# Recognizing a helix and a strand edge on tyrosine phenol-lyase

A surface that mixes hydrophobic and charged groups poses a double problem: a binder must fit the nonpolar side chains closely enough to displace water, yet supply partners for any polar groups it buries. This site on bacterial tyrosine phenol-lyase presents such a mixture along a helix, beside a strand and the N-terminal segment of the sequence shown. The binder is a nanobody.

Target sequence: MFLDARRFCPHLKQEEDFPAQALAAAIYVECGVRTMERGIISAGRDIKTGENHHPKLETVRITIPRRVYTYTHMDLVADGIIHLFKHKQDIKGLRFVYEPKQLRFFTARFEQK

Starting nanobody: QVQLVESGGGLVQTGDSLRLSCAASGRTDGVFLMGWFRQAPGKERELVAAITLESGRLYYADFAKGRFTISRDNAKNMLYLRMSSLKPEDTAVYYCAAFAFPPEGGPTVLRDYWGQGTQVTVSS

Every structure and every effect on binding described here comes from computation, with none measured. Residues are numbered sequentially along each chain, without an antibody numbering scheme. Each round makes a substitution in the parent, the best design so far, and is judged against it.

## The helix face and its flanking backbone

Round 1 makes p.Ala50Pro in CDR2, where the alanine only grazes target Ile82. The substitution is predicted to be severely damaging, and no reliable bound arrangement emerges. With so little contact to lose, the likely cause lies within the nanobody: proline restricts the backbone and removes its amide hydrogen.

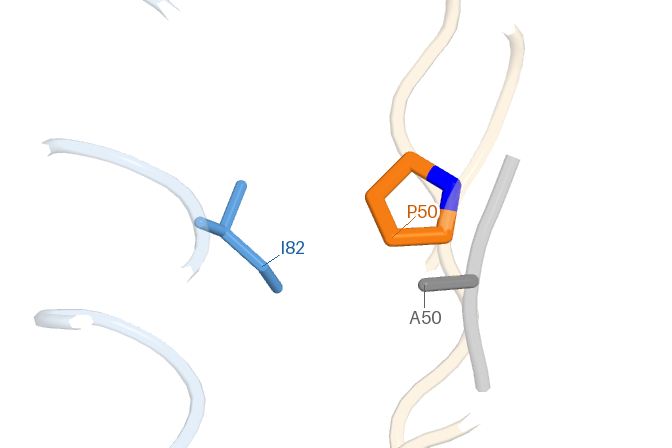
The p.Ala50Pro site beside target Ile82, with the old side chain in gray, the new one in orange and the target in blue. Dashes in these pictures mark polar contacts in a single prediction; some don't hold up in repeat predictions, and the text doesn't count them.

In CDR3, Asp112 hydrogen-bonds to the backbone of target Phe2 and rests against Leu3. Round 2 tests p.Asp112Met, and predicted binding is much weaker. The complex cannot be modelled with confidence, plausibly because a thioether is a poor replacement for a carboxylate as a hydrogen-bond acceptor.

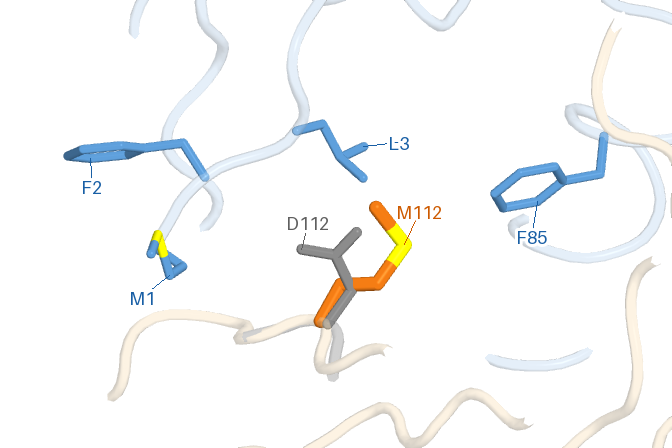
The p.Asp112Met substitution with target Met1, Phe2, Leu3 and Phe85.

Round 3, p.Val109Ala, shortens a CDR3 side chain lying across Arg61 and Thr63 of the target strand. This is predicted to be advantageous, and the variant becomes the parent. Alanine keeps the Arg61 contact, while binder Phe99 gains contact with target Phe2 and binder Asp112 adds a hydrogen bond to the backbone of target Met1. The flanking binder residues, Thr108 and Leu110, pair backbone to backbone with the target, so less bulk between them may let the loop settle more comfortably.

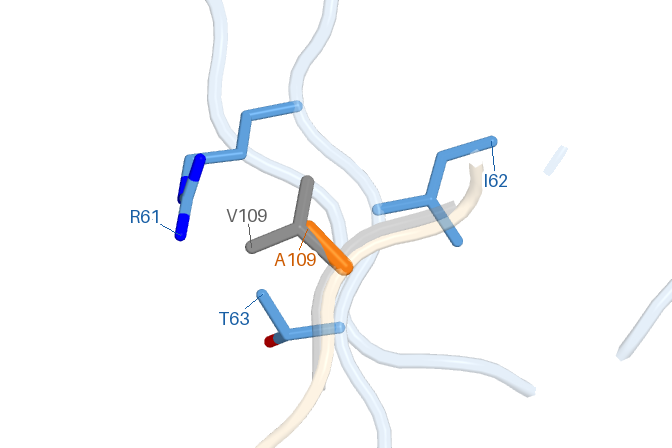
The p.Val109Ala substitution opposite target Arg61, Ile62 and Thr63.

Tyr59 of CDR2 lies against Asp79 and Ile82 on the target helix and hydrogen-bonds to Asp79. With p.Tyr59Ala in round 4, predicted binding is far weaker. Alanine touches only Ile82, and binder Leu47 loses its own contact with that residue. Truncation probably leaves this part of the helix poorly covered, although the round cannot separate lost bulk from the lost hydrogen bond.

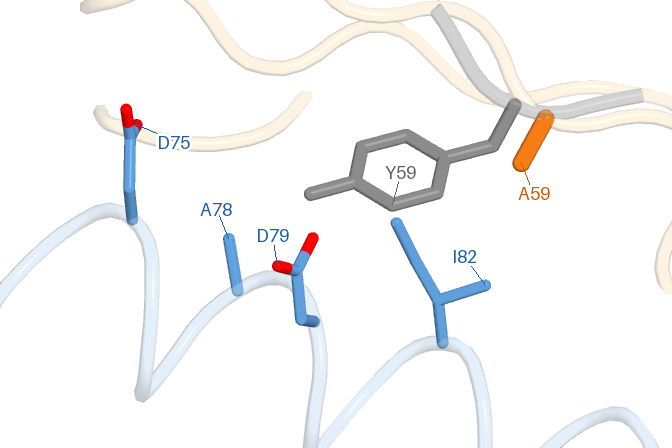
Target Asp75, Ala78, Asp79 and Ile82 around p.Tyr59Ala.

## The hydrophobic patch and its surroundings

Round 5 introduces p.Phe101Leu, replacing a CDR3 ring that spans target Ile62, Thr63, Ile64 and Met74. The change is predicted to be highly damaging. Leucine touches target Tyr69 and Met74 but leaves the strand region, and a new contact between binder Leu110 and target Ile81 does not compensate. A broad, flat ring seems better able to bridge strand and helix.

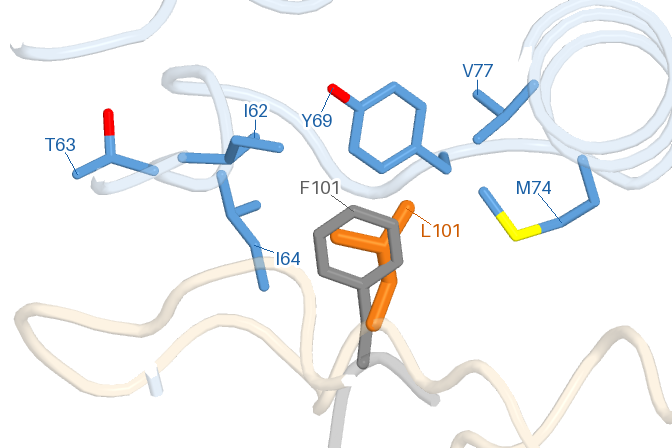
The p.Phe101Leu substitution among target Ile62, Thr63, Ile64, Tyr69, Met74 and Val77.

Phe32 of CDR1 sits on a nonpolar patch formed by target Met74, Val77, Ala78 and Ile81. Round 6 adds a hydroxyl through p.Phe32Tyr. Predicted binding is much weaker, and the nanobody's placement becomes uncertain. The hydroxyl may crowd the patch, or shed its water without finding a polar partner.

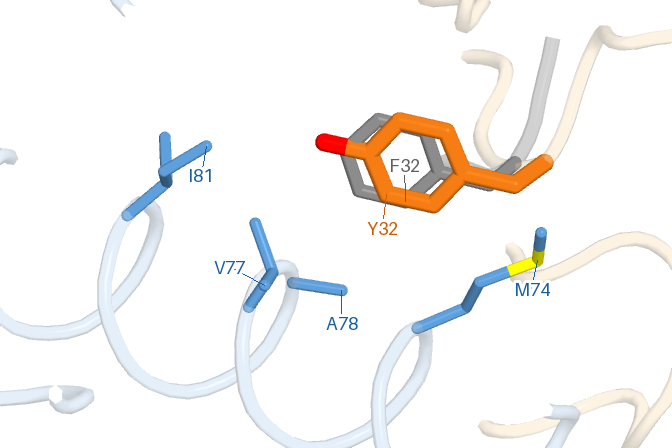
The p.Phe32Tyr substitution facing target Met74, Val77, Ala78 and Ile81.

In round 7, p.Gly106Asp alters a CDR3 glycine that makes only glancing contact with target Arg66. It is predicted to be very damaging and yields no trustworthy complex. Although aspartate can pair with arginine, the loop may depend on glycine's small size or backbone freedom; the contacts alone do not explain the result.

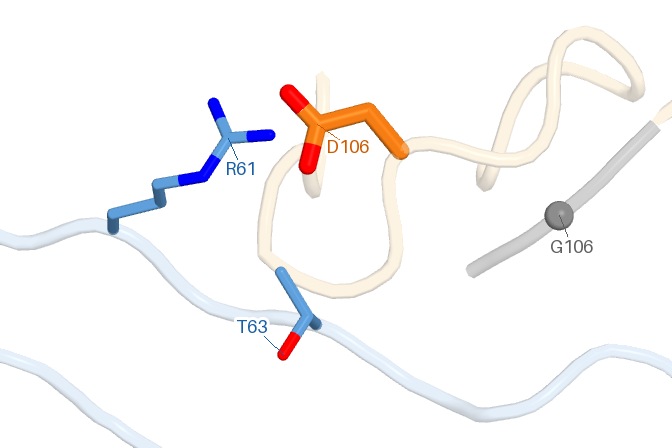
The p.Gly106Asp variant overlaid on the parent's pose, with target Arg61 and Thr63.

Round 8 applies p.Tyr59Leu to the tyrosine that covers target Asp79 and Ile82 and hydrogen-bonds to the former. Binding is predicted to be far weaker, with no dependable binding mode. Hydrophobicity alone appears insufficient here, and leucine's forked end may fit the helix poorly.

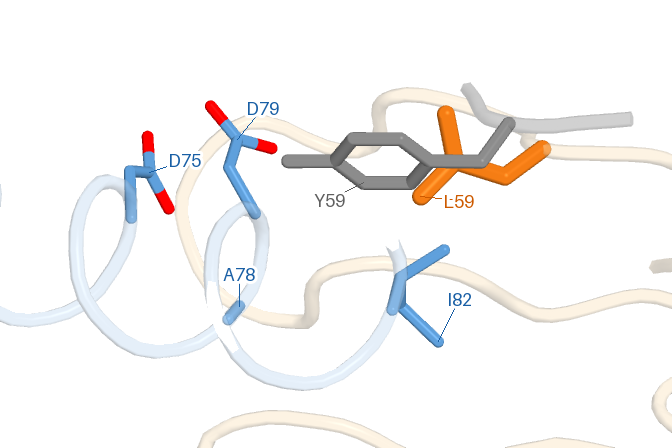
The p.Tyr59Leu substitution beside target Asp75, Ala78, Asp79 and Ile82.

The substitution in round 9, p.Phe101Tyr, extends the ring that contacts target Ile62, Thr63, Ile64 and Met74. It is predicted to be strongly damaging. No well-defined complex results, which suggests that these largely nonpolar surroundings lack either the room or a partner for a hydroxyl.

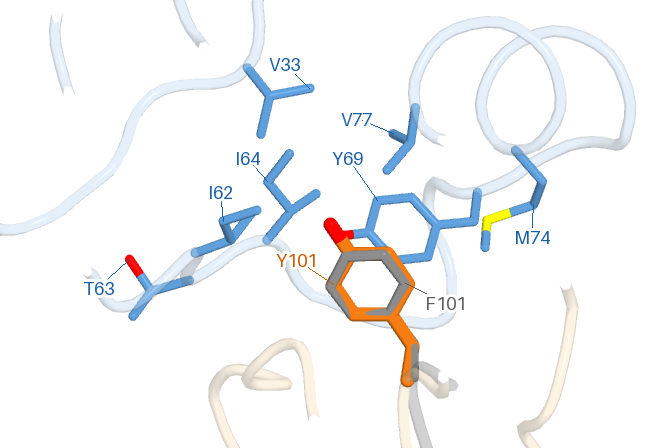
Target Val33, Ile62, Thr63, Ile64, Tyr69, Met74 and Val77 around p.Phe101Tyr.

## The N-terminal segment and the aromatic contacts

In the parent, Asp112 hydrogen-bonds to the backbone of target Met1 and Phe2 and leans on Phe2. Round 10 lengthens it by a methylene with p.Asp112Glu. Predicted binding is stronger, and Glu112 is carried forward alongside Ala109.

The glutamate lies along target Met1, Phe2 and Leu3, and its hydrogen bonds shift to the backbone of Phe2 and Leu3. Binder Thr108 gains contact with target Arg66, as does binder Leu110 with target Leu3, while binder Phe99 parts from target Ile81. The extra reach probably improves packing while keeping the carboxylate on the backbone.

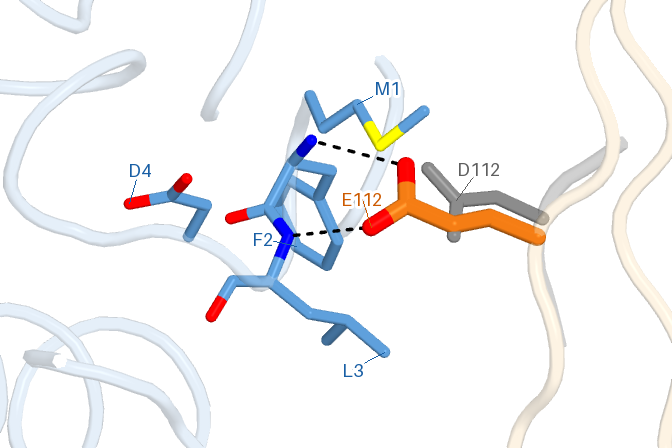
The p.Asp112Glu substitution alongside target Met1, Phe2, Leu3 and Asp4.

Round 11 tries p.Phe101Ile at the ring between target Met74 and the stretch from Ile62 to Ile64. Against the new parent, predicted binding is much weaker, and no convincing pose is found. Taken with the leucine and tyrosine results, this points to a site that needs a side chain both flat and nonpolar.

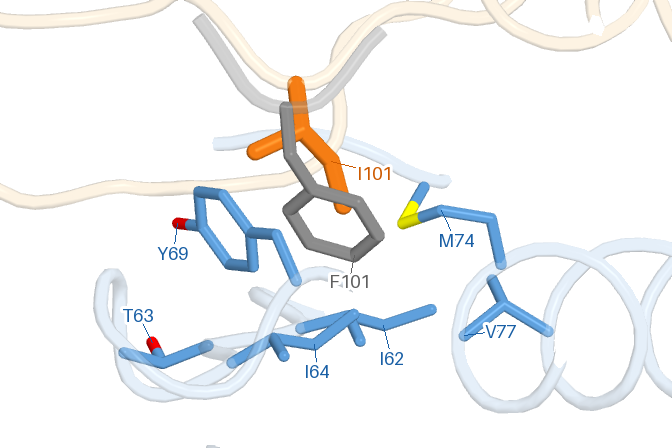
The p.Phe101Ile substitution with target Ile62, Thr63, Ile64, Tyr69, Met74 and Val77.

Round 12 repeats p.Phe32Tyr in the Glu112 parent, where the ring still covers target Met74, Val77, Ala78 and Ile81. Again it is predicted to be severely damaging, leaving the bound geometry unresolved. The same result in both backgrounds suggests a local intolerance of the hydroxyl.

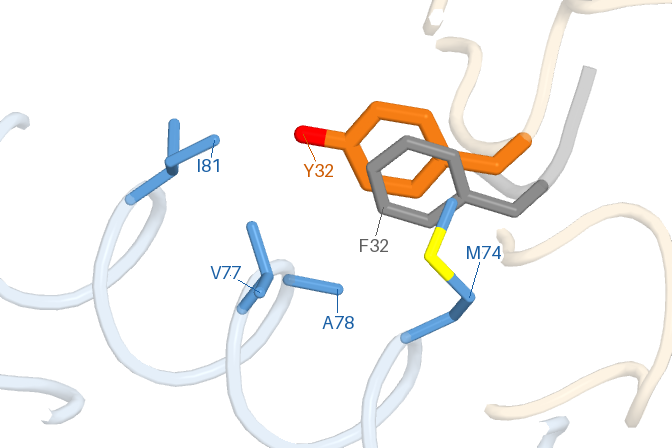
Target Met74, Val77, Ala78 and Ile81 around p.Phe32Tyr.

Phe99 of CDR3 now rests on target Phe85, and round 13 enlarges it through p.Phe99Trp. Far weaker binding is predicted. Tryptophan contacts target Ile81 in place of Phe85, binder Leu110 loses target Phe2 and Leu3, and binder Glu44 no longer packs against target Lys88. The larger ring seems to displace other parts of the interface.

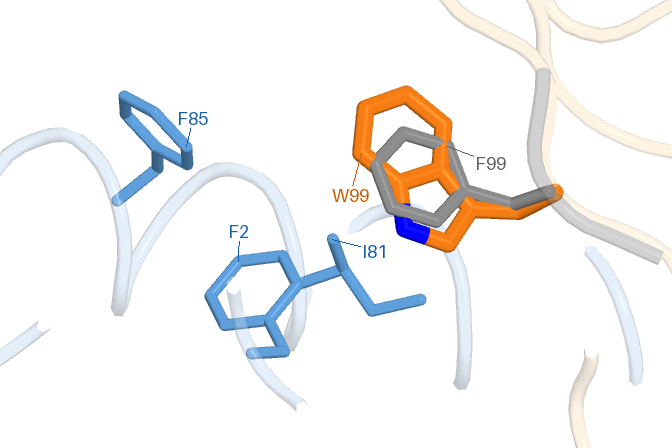
The p.Phe99Trp substitution near target Phe2, Ile81 and Phe85.

## Mid-helix and N-terminal packing

Round 14 exchanges isomers with p.Leu33Ile, at a CDR1 position touching target Ala78, Ile81 and Ile82. The exchange is predicted to be highly damaging, although isoleucine touches the same residues. Contacts shift around it: target Ile82 trades binder Leu47 for Ala50, target Ala78 trades binder Tyr59 for Thr52, and target Lys88 loses its packing with binder Glu44. Branching nearer the backbone may disturb how the helix is seated, but these shifts do not clearly account for so large an effect.

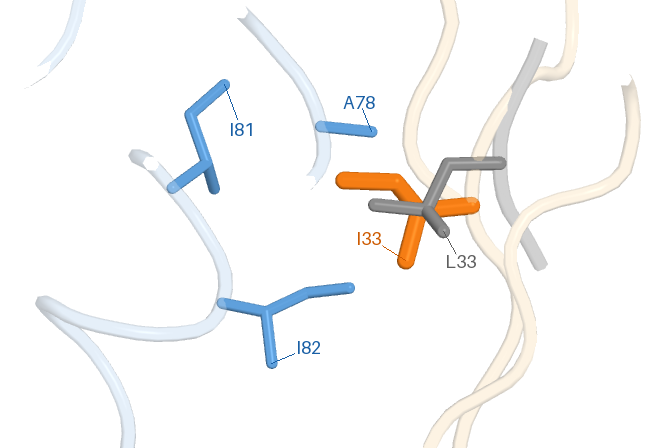
The p.Leu33Ile substitution against target Ala78, Ile81 and Ile82.

In round 15, p.Glu112Phe replaces the glutamate that runs along target Met1 to Leu3 and hydrogen-bonds to that backbone. Predicted binding is much weaker. Phenylalanine retains only the Leu3 contact, binder Leu110 loses target Phe2 and Leu3, and target Ile81 trades binder Leu33 for Phe99. As with methionine, nonpolar bulk apparently cannot stand in for the carboxylate's hydrogen bonds.

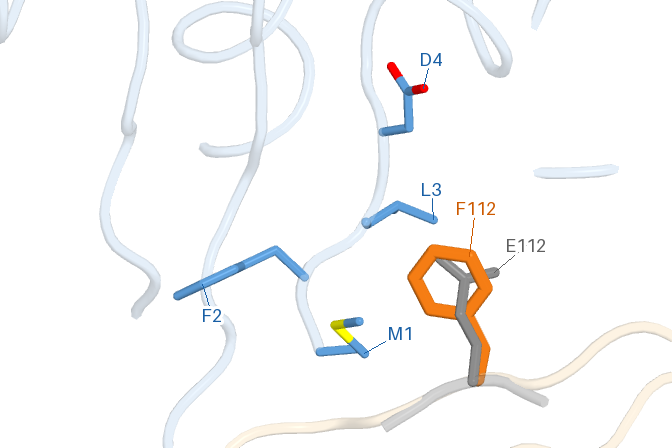
Target Met1, Phe2, Leu3 and Asp4 around p.Glu112Phe.

Round 16 makes p.Tyr59Met, where the parent's tyrosine covers target Ala78, Asp79 and Ile82 and hydrogen-bonds to Asp79. The substitution is predicted to be tolerated, with binding about unchanged, and the parent keeps tyrosine. Methionine touches only target Ile82, while binder Ala50 gains contact with that residue and binder Phe99 regains target Ile81.

The hydrogen bond therefore seems dispensable, at least in this parent. Alanine also touches Ile82, so that contact alone is no explanation. A long, flexible chain may fill the space in a way that neither alanine nor leucine can.

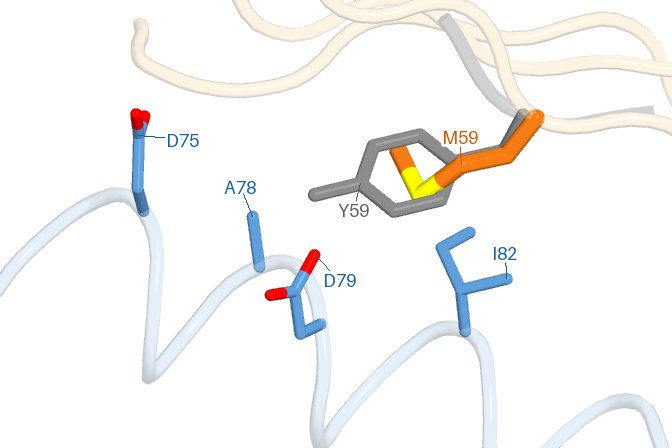
The p.Tyr59Met substitution with target Asp75, Ala78, Asp79 and Ile82.

With p.Leu33Asn, round 17 puts an amide in place of the leucine on target Ala78, Ile81 and Ile82. This is predicted to be very damaging, and the nanobody cannot be placed reliably. Asparagine resembles leucine in outline, but burying its polar end against hydrocarbon probably carries a high desolvation cost.

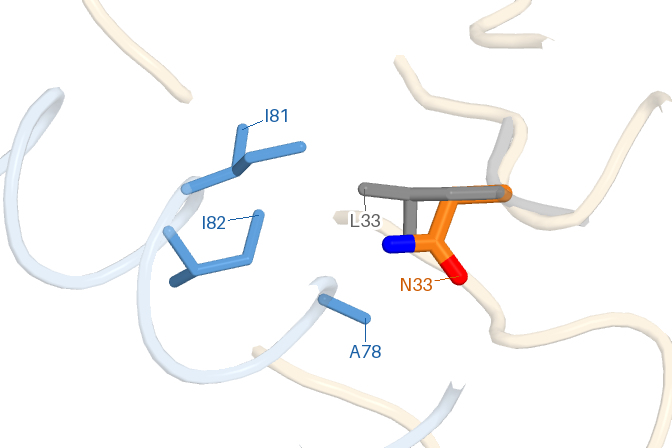
The p.Leu33Asn variant overlaid on the parent's pose, with target Ala78, Ile81 and Ile82.

## The interface as a whole

The best design is p.Val109Ala + p.Asp112Glu. Its predicted binding is far stronger than that of the starting nanobody, and its interface is modelled with confidence.

Final nanobody: QVQLVESGGGLVQTGDSLRLSCAASGRTDGVFLMGWFRQAPGKERELVAAITLESGRLYYADFAKGRFTISRDNAKNMLYLRMSSLKPEDTAVYYCAAFAFPPEGGPTALREYWGQGTQVTVSS

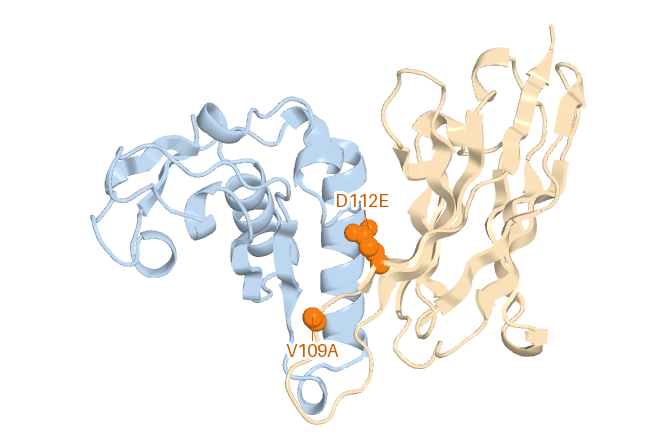
The whole final complex, with the target in pale blue, the binder in pale orange and the side chains changed by p.Val109Ala + p.Asp112Glu as orange spheres.

The predictions favor a closely fitted nonpolar core over the target helix from Met74 to Phe85. The binder supplies it with phenylalanine at positions 32, 99 and 101 and leucine at 33, with Phe101 also reaching the strand. Binder position 59 accepts tyrosine or methionine. Around this core, binder Ser55, Arg57 and Glu44 make polar contacts with target Asp75, Asp79 and Lys88 respectively, and the framework residues Phe37, Leu47 and Trp114 add packing, although no round tests these positions.

Along the target's exposed backbone, the predictions favor a small alanine at binder position 109, between the backbone-paired Thr108 and Leu110. At binder position 112 they favor a carboxylate, with glutamate preferred to aspartate.

They disfavor hydroxyls on the binder's rings at 32 and 101, branched aliphatic replacements at 101, tryptophan at 99, isoleucine or asparagine at 33, alanine or leucine at 59, and nonpolar residues at 112. They also argue against proline at 50 and aspartate at 106, even though the original residues hardly meet the target. On this surface, predicted binding appears to depend on a side chain's exact shape and reach as much as on its chemical class.